Reading a nanobody interface on a Chitinophaga DUF721 domain-containing protein

The target is a DUF721 domain-containing protein from Chitinophaga, and the binder is a nanobody, a single antibody domain that reaches its target mainly through three loops, CDR1, CDR2 and CDR3. Every structure and every binding outcome in these notes is computed by a structure prediction model that scores the interface; nothing is measured. Residues are numbered sequentially along each chain shown, not by an antibody scheme.

Target sequence: MGDALRDYLNKSRLKPRLLEVKVQENWEQLMGKTIARYTQSIALIDGKLIITTAVGPLKQELMYSKDKILKLVNEMLEEPAIREVIIK

Starting nanobody: QVQLVESGGGLVQAGGSLRLSCAASGRTSSLDATGWFRQAPGKEREFVAAINLSGGSTYYADSVKGRFTISRDNAKNTVYLQMNSLKPEDTAVYYCAAMLFLFGTPSNPEDYDYWGQGTQVTVSS

The starting design sits mostly on target helices, and CDR3 does most of the work. Binder Phe101 lies in a patch formed by target Met31, Ile35, Ser65, Lys68, Ile69 and Leu72, with binder Leu100 beside it on Met31. Binder Phe103 covers a second patch, Thr34, Pro57 and Leu58. Between these and the end of the loop come polar contacts: the side chain of binder Asp111 hydrogen-bonds to target Thr34, and that of binder Asp113 to the backbone of target Lys33. From CDR1, binder Arg27 pairs with target Glu75 and binder Asp32 with target Lys68, while the backbones of binder Ser30 and Leu100 hydrogen-bond to Lys68. This design is the first "current lead"; each variant below is built on the lead of the moment and compared with it.

Variant 1 is G55D + F103I. Binder Gly55, in CDR2, has no steady contact with the target; binder Phe103, in CDR3, packs against target Thr34, Pro57 and Leu58. It is the G55D + F103I variant whose binding to the target is assessed here, and that binding is predicted to be stronger than that of the current lead. Both edits are carried forward. Asp55 still finds no steady partner, while Ile103 packs against Thr34, Ile35, Leu58 and Glu61. Ile is a smaller greasy side chain that still suits a largely nonpolar patch, but the edits come together, so neither can be credited.

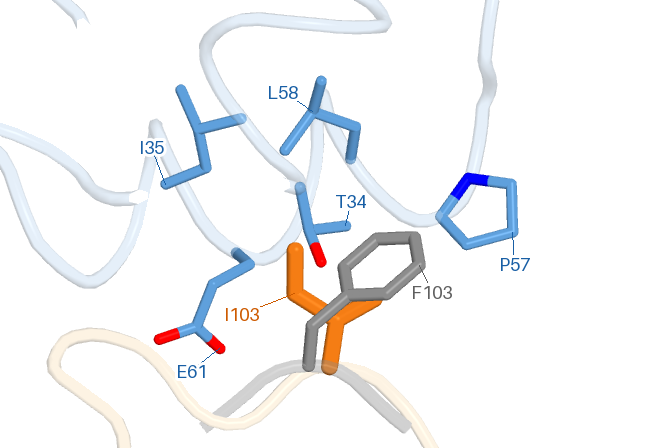
Close-up of F103I, with the old side chain in gray, the new one in orange and target residues Thr34, Ile35, Pro57, Leu58 and Glu61 in blue. Only one of the repeated predictions is pictured each time, with dashes for its possible hydrogen bonds; only those that persist from model to model count as bonds in the text.

Variant 2 is F101W + D113Y, both in CDR3. Binder Phe101 fills the patch from target Met31 to Leu72, and binder Asp113 rests on target Gly32 while its side chain hydrogen-bonds to the backbone of Lys33. With the current lead as the baseline, F101W + D113Y is predicted to lower affinity for the target by a wide margin, so the lead stands. Trp101 keeps the whole patch and adds a side-chain hydrogen bond to the backbone of target Leu30, whereas Tyr113 only packs against Gln29. The loss of the Asp113 hydrogen bond is one plausible cause, though the bulk of Trp could also contribute.

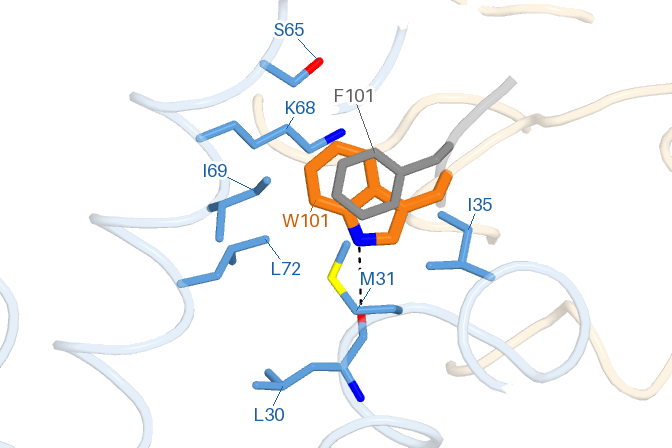
Close-up of F101W, with target residues Leu30, Met31, Ile35, Ser65, Lys68, Ile69 and Leu72.

Variant 3 is E110Y + D113F, again in CDR3. Binder Glu110 makes only light contact with target Lys33, Thr34 and Arg37; Asp113 has the Gly32 and Lys33 contacts just described. Summary for E110Y + D113F: a predicted setback, and a large one. The lead is unchanged. The model does not settle on a reliable placement for either new side chain, so there are no contacts to interpret. What can be said is that two acids facing a basic stretch of target give way to uncharged aromatics, which probably does not help.

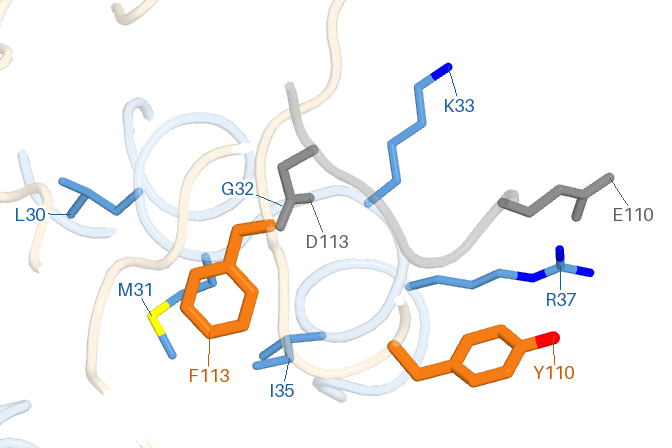
Close-up of E110Y and D113F, with target residues Leu30, Met31, Gly32, Lys33, Ile35 and Arg37.

Variant 4 is R27G + D111E. In the current lead, binder Arg27 of CDR1 only grazes target Leu72, and the side chain of binder Asp111 in CDR3 hydrogen-bonds to target Thr34. According to the prediction, R27G + D111E makes the binder no better or worse at holding the target, and the lead stays as it is. Gly27 has no steady contact, and Glu111 touches Thr34 only lightly. Glu keeps the negative charge of Asp, which may be why the change is tolerated despite the weaker contact.

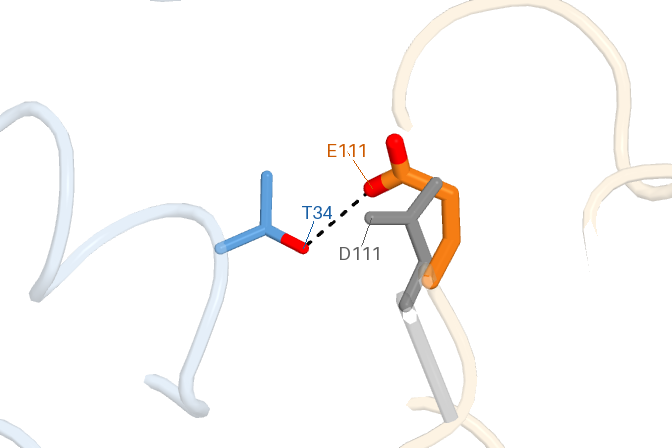
Close-up of D111E, with target residue Thr34.

Variant 5 is F101L + Y114A. Binder Phe101 fills its patch as before, and binder Tyr114, also in CDR3, lightly touches target Gln29. Against the current lead, F101L + Y114A likely loses on binding, and heavily; the lead is kept. Neither Leu101 nor Ala114 receives a dependable placement. Both edits remove an aromatic ring, and Phe101 has far more contact to lose, but the pair does not separate their effects.

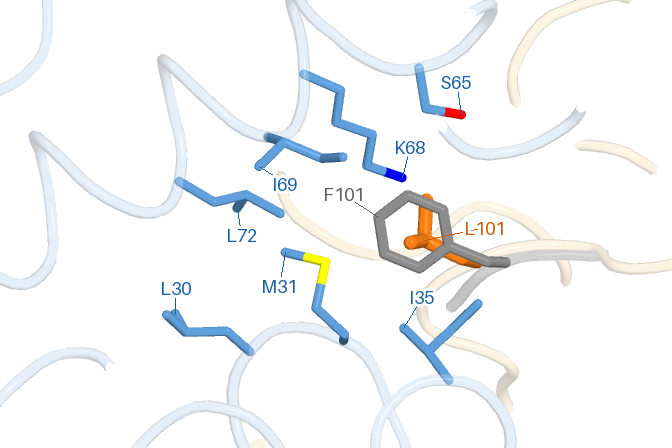
Close-up of F101L, with target residues Leu30, Met31, Ile35, Ser65, Lys68, Ile69 and Leu72.

Variant 6 is D113N alone. Binder Asp113 packs on target Gly32 and its side chain hydrogen-bonds to the backbone of Lys33. If the binder takes on D113N, its engagement with the target will likely be enhanced, and the edit joins the lead. The Asn113 side chain now hydrogen-bonds to the backbone of target Gln29 and Leu30. Nearby, binder Glu110 packs on Lys33 and pairs with it backbone to backbone, and Leu100 moves from Met31 to Leu72. Asn is close to Asp in size but uncharged, and its amide seems to suit this stretch of exposed backbone.

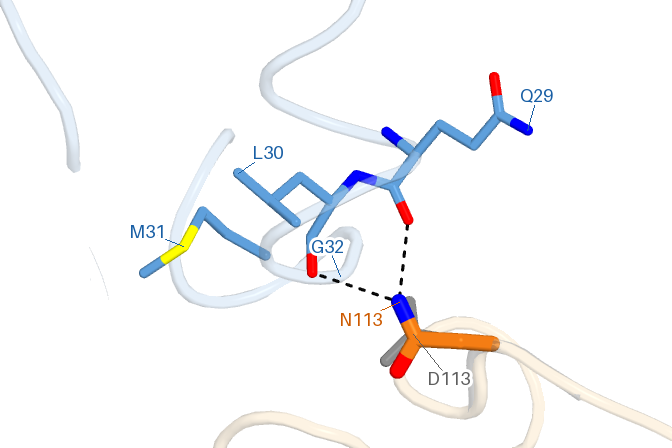
Close-up of D113N, the old binder laid onto the new pose, with target residues Gln29, Leu30, Met31 and Gly32.

Variant 7 is D111R alone. In the current lead, the side chain of binder Asp111 hydrogen-bonds to target Thr34 and to the backbone of Lys33 and Thr34. It is the D111R variant whose binding to the target is assessed here, and that binding is predicted to be far weaker than that of the current lead, which therefore stays. Arg111 hydrogen-bonds to the backbone of target Met31 and packs on Thr34 and Ile35, while the salt bridge between binder Glu110 and target Lys33 disappears. A positive charge replacing a negative one near Lys33 is the likely problem.

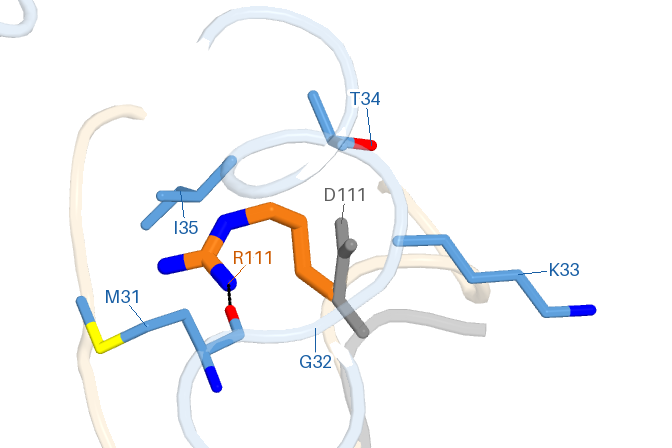
Close-up of D111R, with target residues Met31, Gly32, Lys33, Thr34 and Ile35.

Variant 8 is I103Y + N113D. Binder Ile103 packs on target Ile35, Leu58 and Glu61; binder Asn113 holds the backbone of Gln29 and Leu30. With the current lead as the baseline, I103Y + N113D is predicted to lower affinity for the target substantially, and neither edit is kept. Tyr103 packs on Thr34, Pro57, Leu58 and Glu61, and Asp113 returns to Gly32 and the backbone of Lys33. N113D simply undoes the previous gain; since the drop looks larger than that gain, Tyr103 probably adds a cost, perhaps by bringing a polar hydroxyl to a mainly greasy patch.

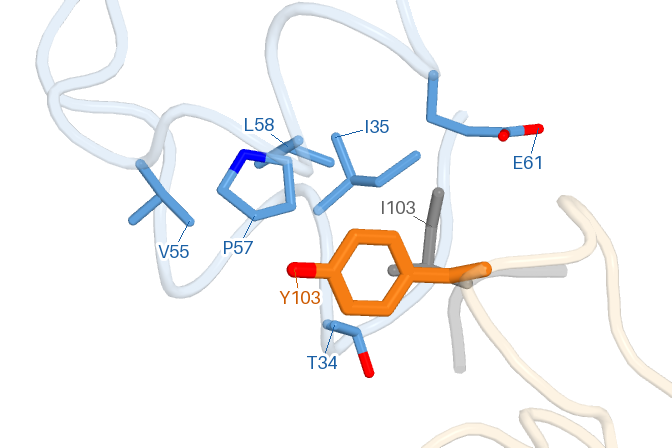
Close-up of I103Y, with target residues Thr34, Ile35, Val55, Pro57, Leu58 and Glu61.

Variant 9 is R27N + I103F, the second edit restoring the starting residue. Binder Arg27 forms a salt bridge with target Glu75 but also lies close to the like-charged Lys71; Ile103 sits on Ile35, Leu58 and Glu61. Summary for R27N + I103F: a predicted improvement, and both edits enter the lead. Asn27 only brushes Lys71, Leu72 and Glu75, while Phe103 packs on Ile35, Pro57 and Leu58. Easing the charge clash with Lys71 and restoring an aromatic ring are both possible reasons, and the pair cannot tell them apart. Phe103 now sits beside Asn113 rather than Asp113, so its setting differs from the start.

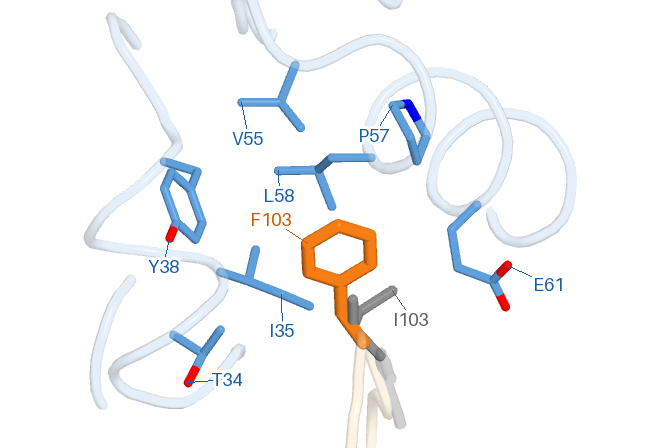
Close-up of I103F, with target residues Thr34, Ile35, Tyr38, Val55, Pro57, Leu58 and Glu61.

Variant 10 is L102I. Binder Leu102, between the two key aromatics of CDR3, makes only slight contact with target Glu61. According to the prediction, L102I makes the binder no better or worse at holding the target, and the lead keeps Leu. Ile102 has no steady contact. Swapping similar greasy side chains at a spot with so little contact would be expected to matter little.

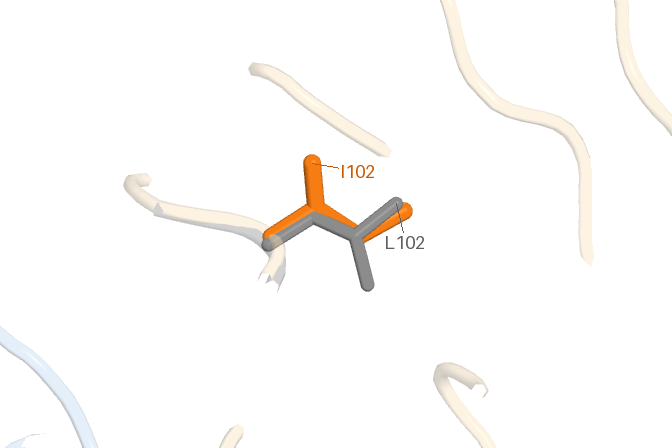
Close-up of L102I, where no target residue is close enough to be drawn.

Variant 11 is E110A. Binder Glu110 forms a salt bridge with target Lys33, packs on it and pairs with it backbone to backbone. Against the current lead, E110A likely ties on binding, so Glu110 remains. Ala110 loses the salt bridge but keeps the packing and the backbone pairing. The charge pair therefore seems to add little here, perhaps because it is exposed to water.

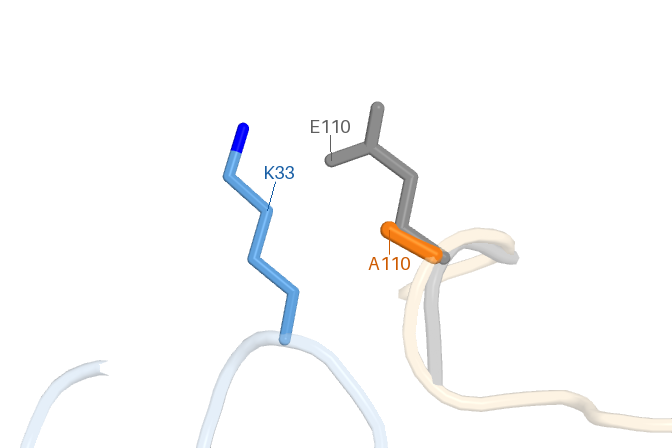
Close-up of E110A, with target residue Lys33.

Variant 12 is F103Y + N113D. Binder Phe103 packs on target Ile35, Pro57 and Leu58, and Asn113 holds the backbone of Gln29 and Leu30. If the binder takes on F103Y + N113D, its engagement with the target will likely be badly impaired; the lead is unchanged. Tyr103 packs on Thr34, Pro57 and Leu58, and Asp113 goes back to Gly32 and the Lys33 backbone. Losing the Asn113 hydrogen bonds is a likely part of the cost, and the added hydroxyl at 103 may be another.

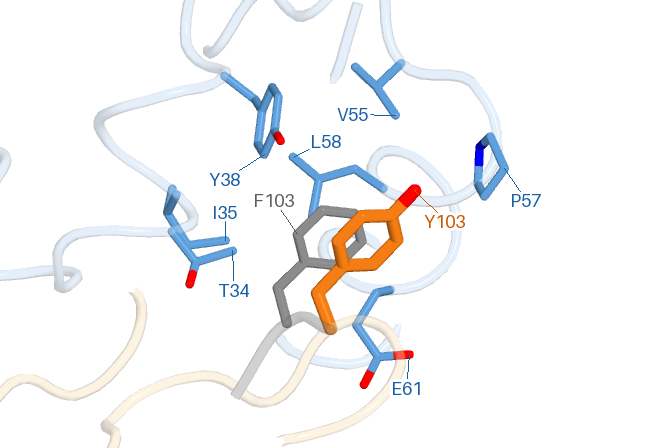
Close-up of F103Y, with target residues Thr34, Ile35, Tyr38, Val55, Pro57, Leu58 and Glu61.

Variant 13 is D111N + N113D. Binder Asp111 bonds to target Thr34 and to the backbone of Lys33 and Thr34; Asn113 bonds to the backbone of Gln29 and Leu30. It is the D111N + N113D variant whose binding to the target is assessed here, and that binding is predicted to be much weaker than that of the current lead, which stays in place. The binder shifts on the target, Asn111 barely reaches Thr34, and Asp113 resumes its Gly32 and Lys33 contacts. Removing the charge at 111 probably hurts, but the shared edit at 113 blurs the picture.

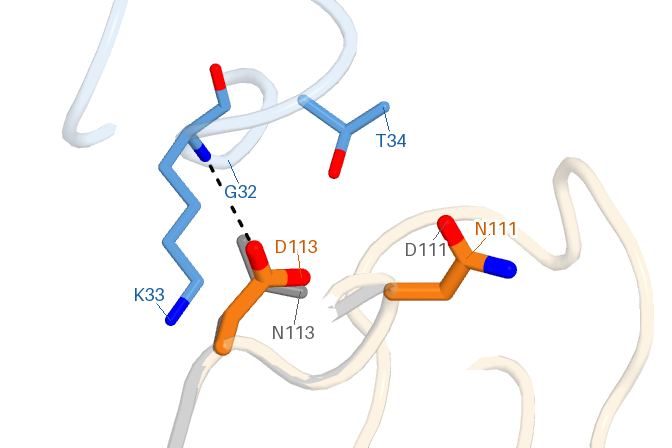
Close-up of D111N and N113D, the old binder laid onto the new pose, with target residues Gly32, Lys33 and Thr34.

Variant 14 is D111T, which tests position 111 alone. Asp111 has the same hydrogen bonds to Thr34 and the Lys33 and Thr34 backbone. With the current lead as the baseline, D111T is predicted to lower affinity for the target sharply, and Asp is kept. Thr111 only skims Gly32 and Thr34. Thr is polar but uncharged, which suggests that polarity alone does not replace the acid.

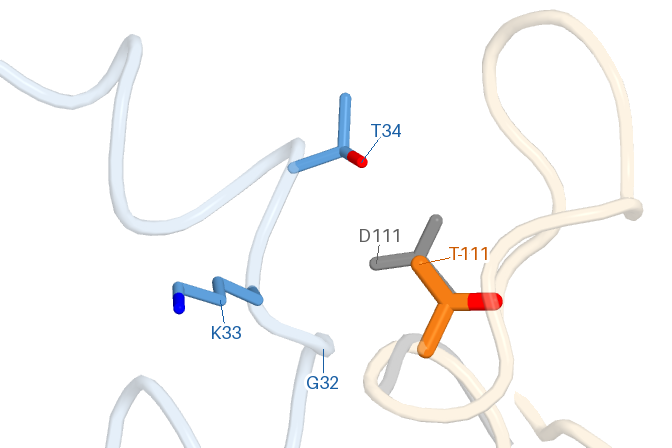
Close-up of D111T, with target residues Gly32, Lys33 and Thr34.

Variant 15 is F101I + N108S. Binder Phe101 packs on target Leu30, Met31, Ser65, Lys68, Ile69 and Leu72; binder Asn108, also in CDR3, lightly touches Thr34. Summary for F101I + N108S: a predicted setback, again a large one, and the lead holds. Ile101 covers only Met31, Ile35, Lys68 and Ile69, and Ser108 has no steady contact. The smaller, nonaromatic side chain at 101 is the likelier cause, given how little Asn108 touches.

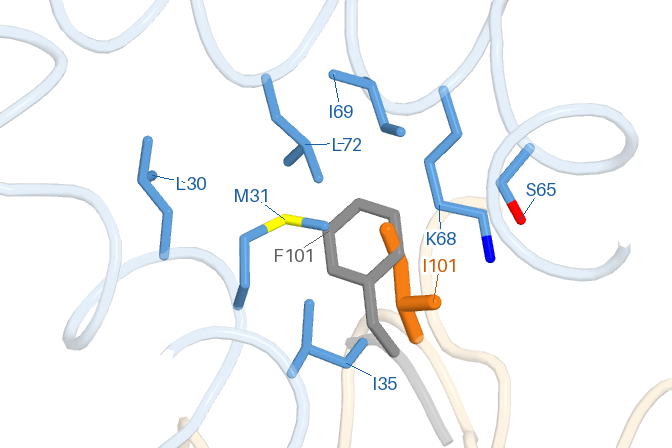
Close-up of F101I, with target residues Leu30, Met31, Ile35, Ser65, Lys68, Ile69 and Leu72.

Variant 16 is N113L alone. The side chain of binder Asn113 hydrogen-bonds to the backbone of target Gln29 and Leu30. According to the prediction, N113L makes the binder worse at holding the target, so Asn113 stays. Leu113 packs on Gln29 but has no polar group with which to replace those hydrogen bonds, which is the probable reason.

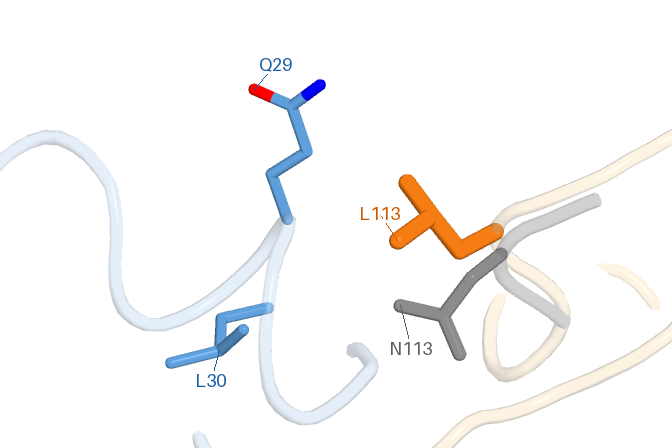
Close-up of N113L, with target residues Gln29 and Leu30.

The best design overall is the lead set by variant 9. It differs from the start by R27N, G55D and D113N, has Phe at 103 as the start does, and is predicted to bind far better than the starting design.

Final nanobody: QVQLVESGGGLVQAGGSLRLSCAASGNTSSLDATGWFRQAPGKEREFVAAINLSDGSTYYADSVKGRFTISRDNAKNTVYLQMNSLKPEDTAVYYCAAMLFLFGTPSNPEDYNYWGQGTQVTVSS

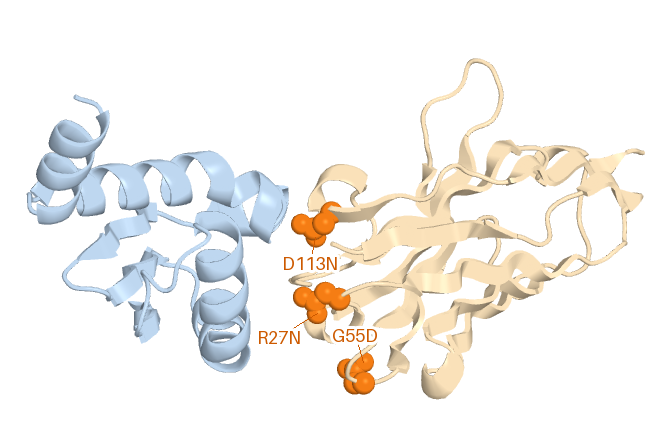
The whole final complex, target in pale blue and binder in pale orange, with the side chains that differ from the start as orange spheres.

What does this target want from a binder? The predictions favor a CDR3 that places Phe at 101 against the patch from Leu30 to Leu72. Trp, Leu and Ile all fare much worse there, though each arrives with a second edit. At 103 they favor a greasy side chain over Pro57, Leu58 and their neighbors: Phe and Ile each appear in improved variants, while Tyr appears only in poor ones, always alongside N113D. At 111 they favor an acid near Lys33 and Thr34. Asp is best supported, Glu is tolerated in a paired variant, and Arg and Thr, each tested alone, are costly. At 113 they favor Asn, whose side chain can bond to the backbone of Gln29 and Leu30; Asp is weaker, Leu is worse, and the large aromatics appear only in failing pairs. Positions 102 and 110 look more forgiving, at least toward Ile and Ala, and Arg27 does not seem essential. The contribution of Asp55 remains open, since it has no steady contact and was never tested alone. The things to avoid are a positive charge at 111, loss of the aromatic ring at 101, and a purely greasy side chain at 113.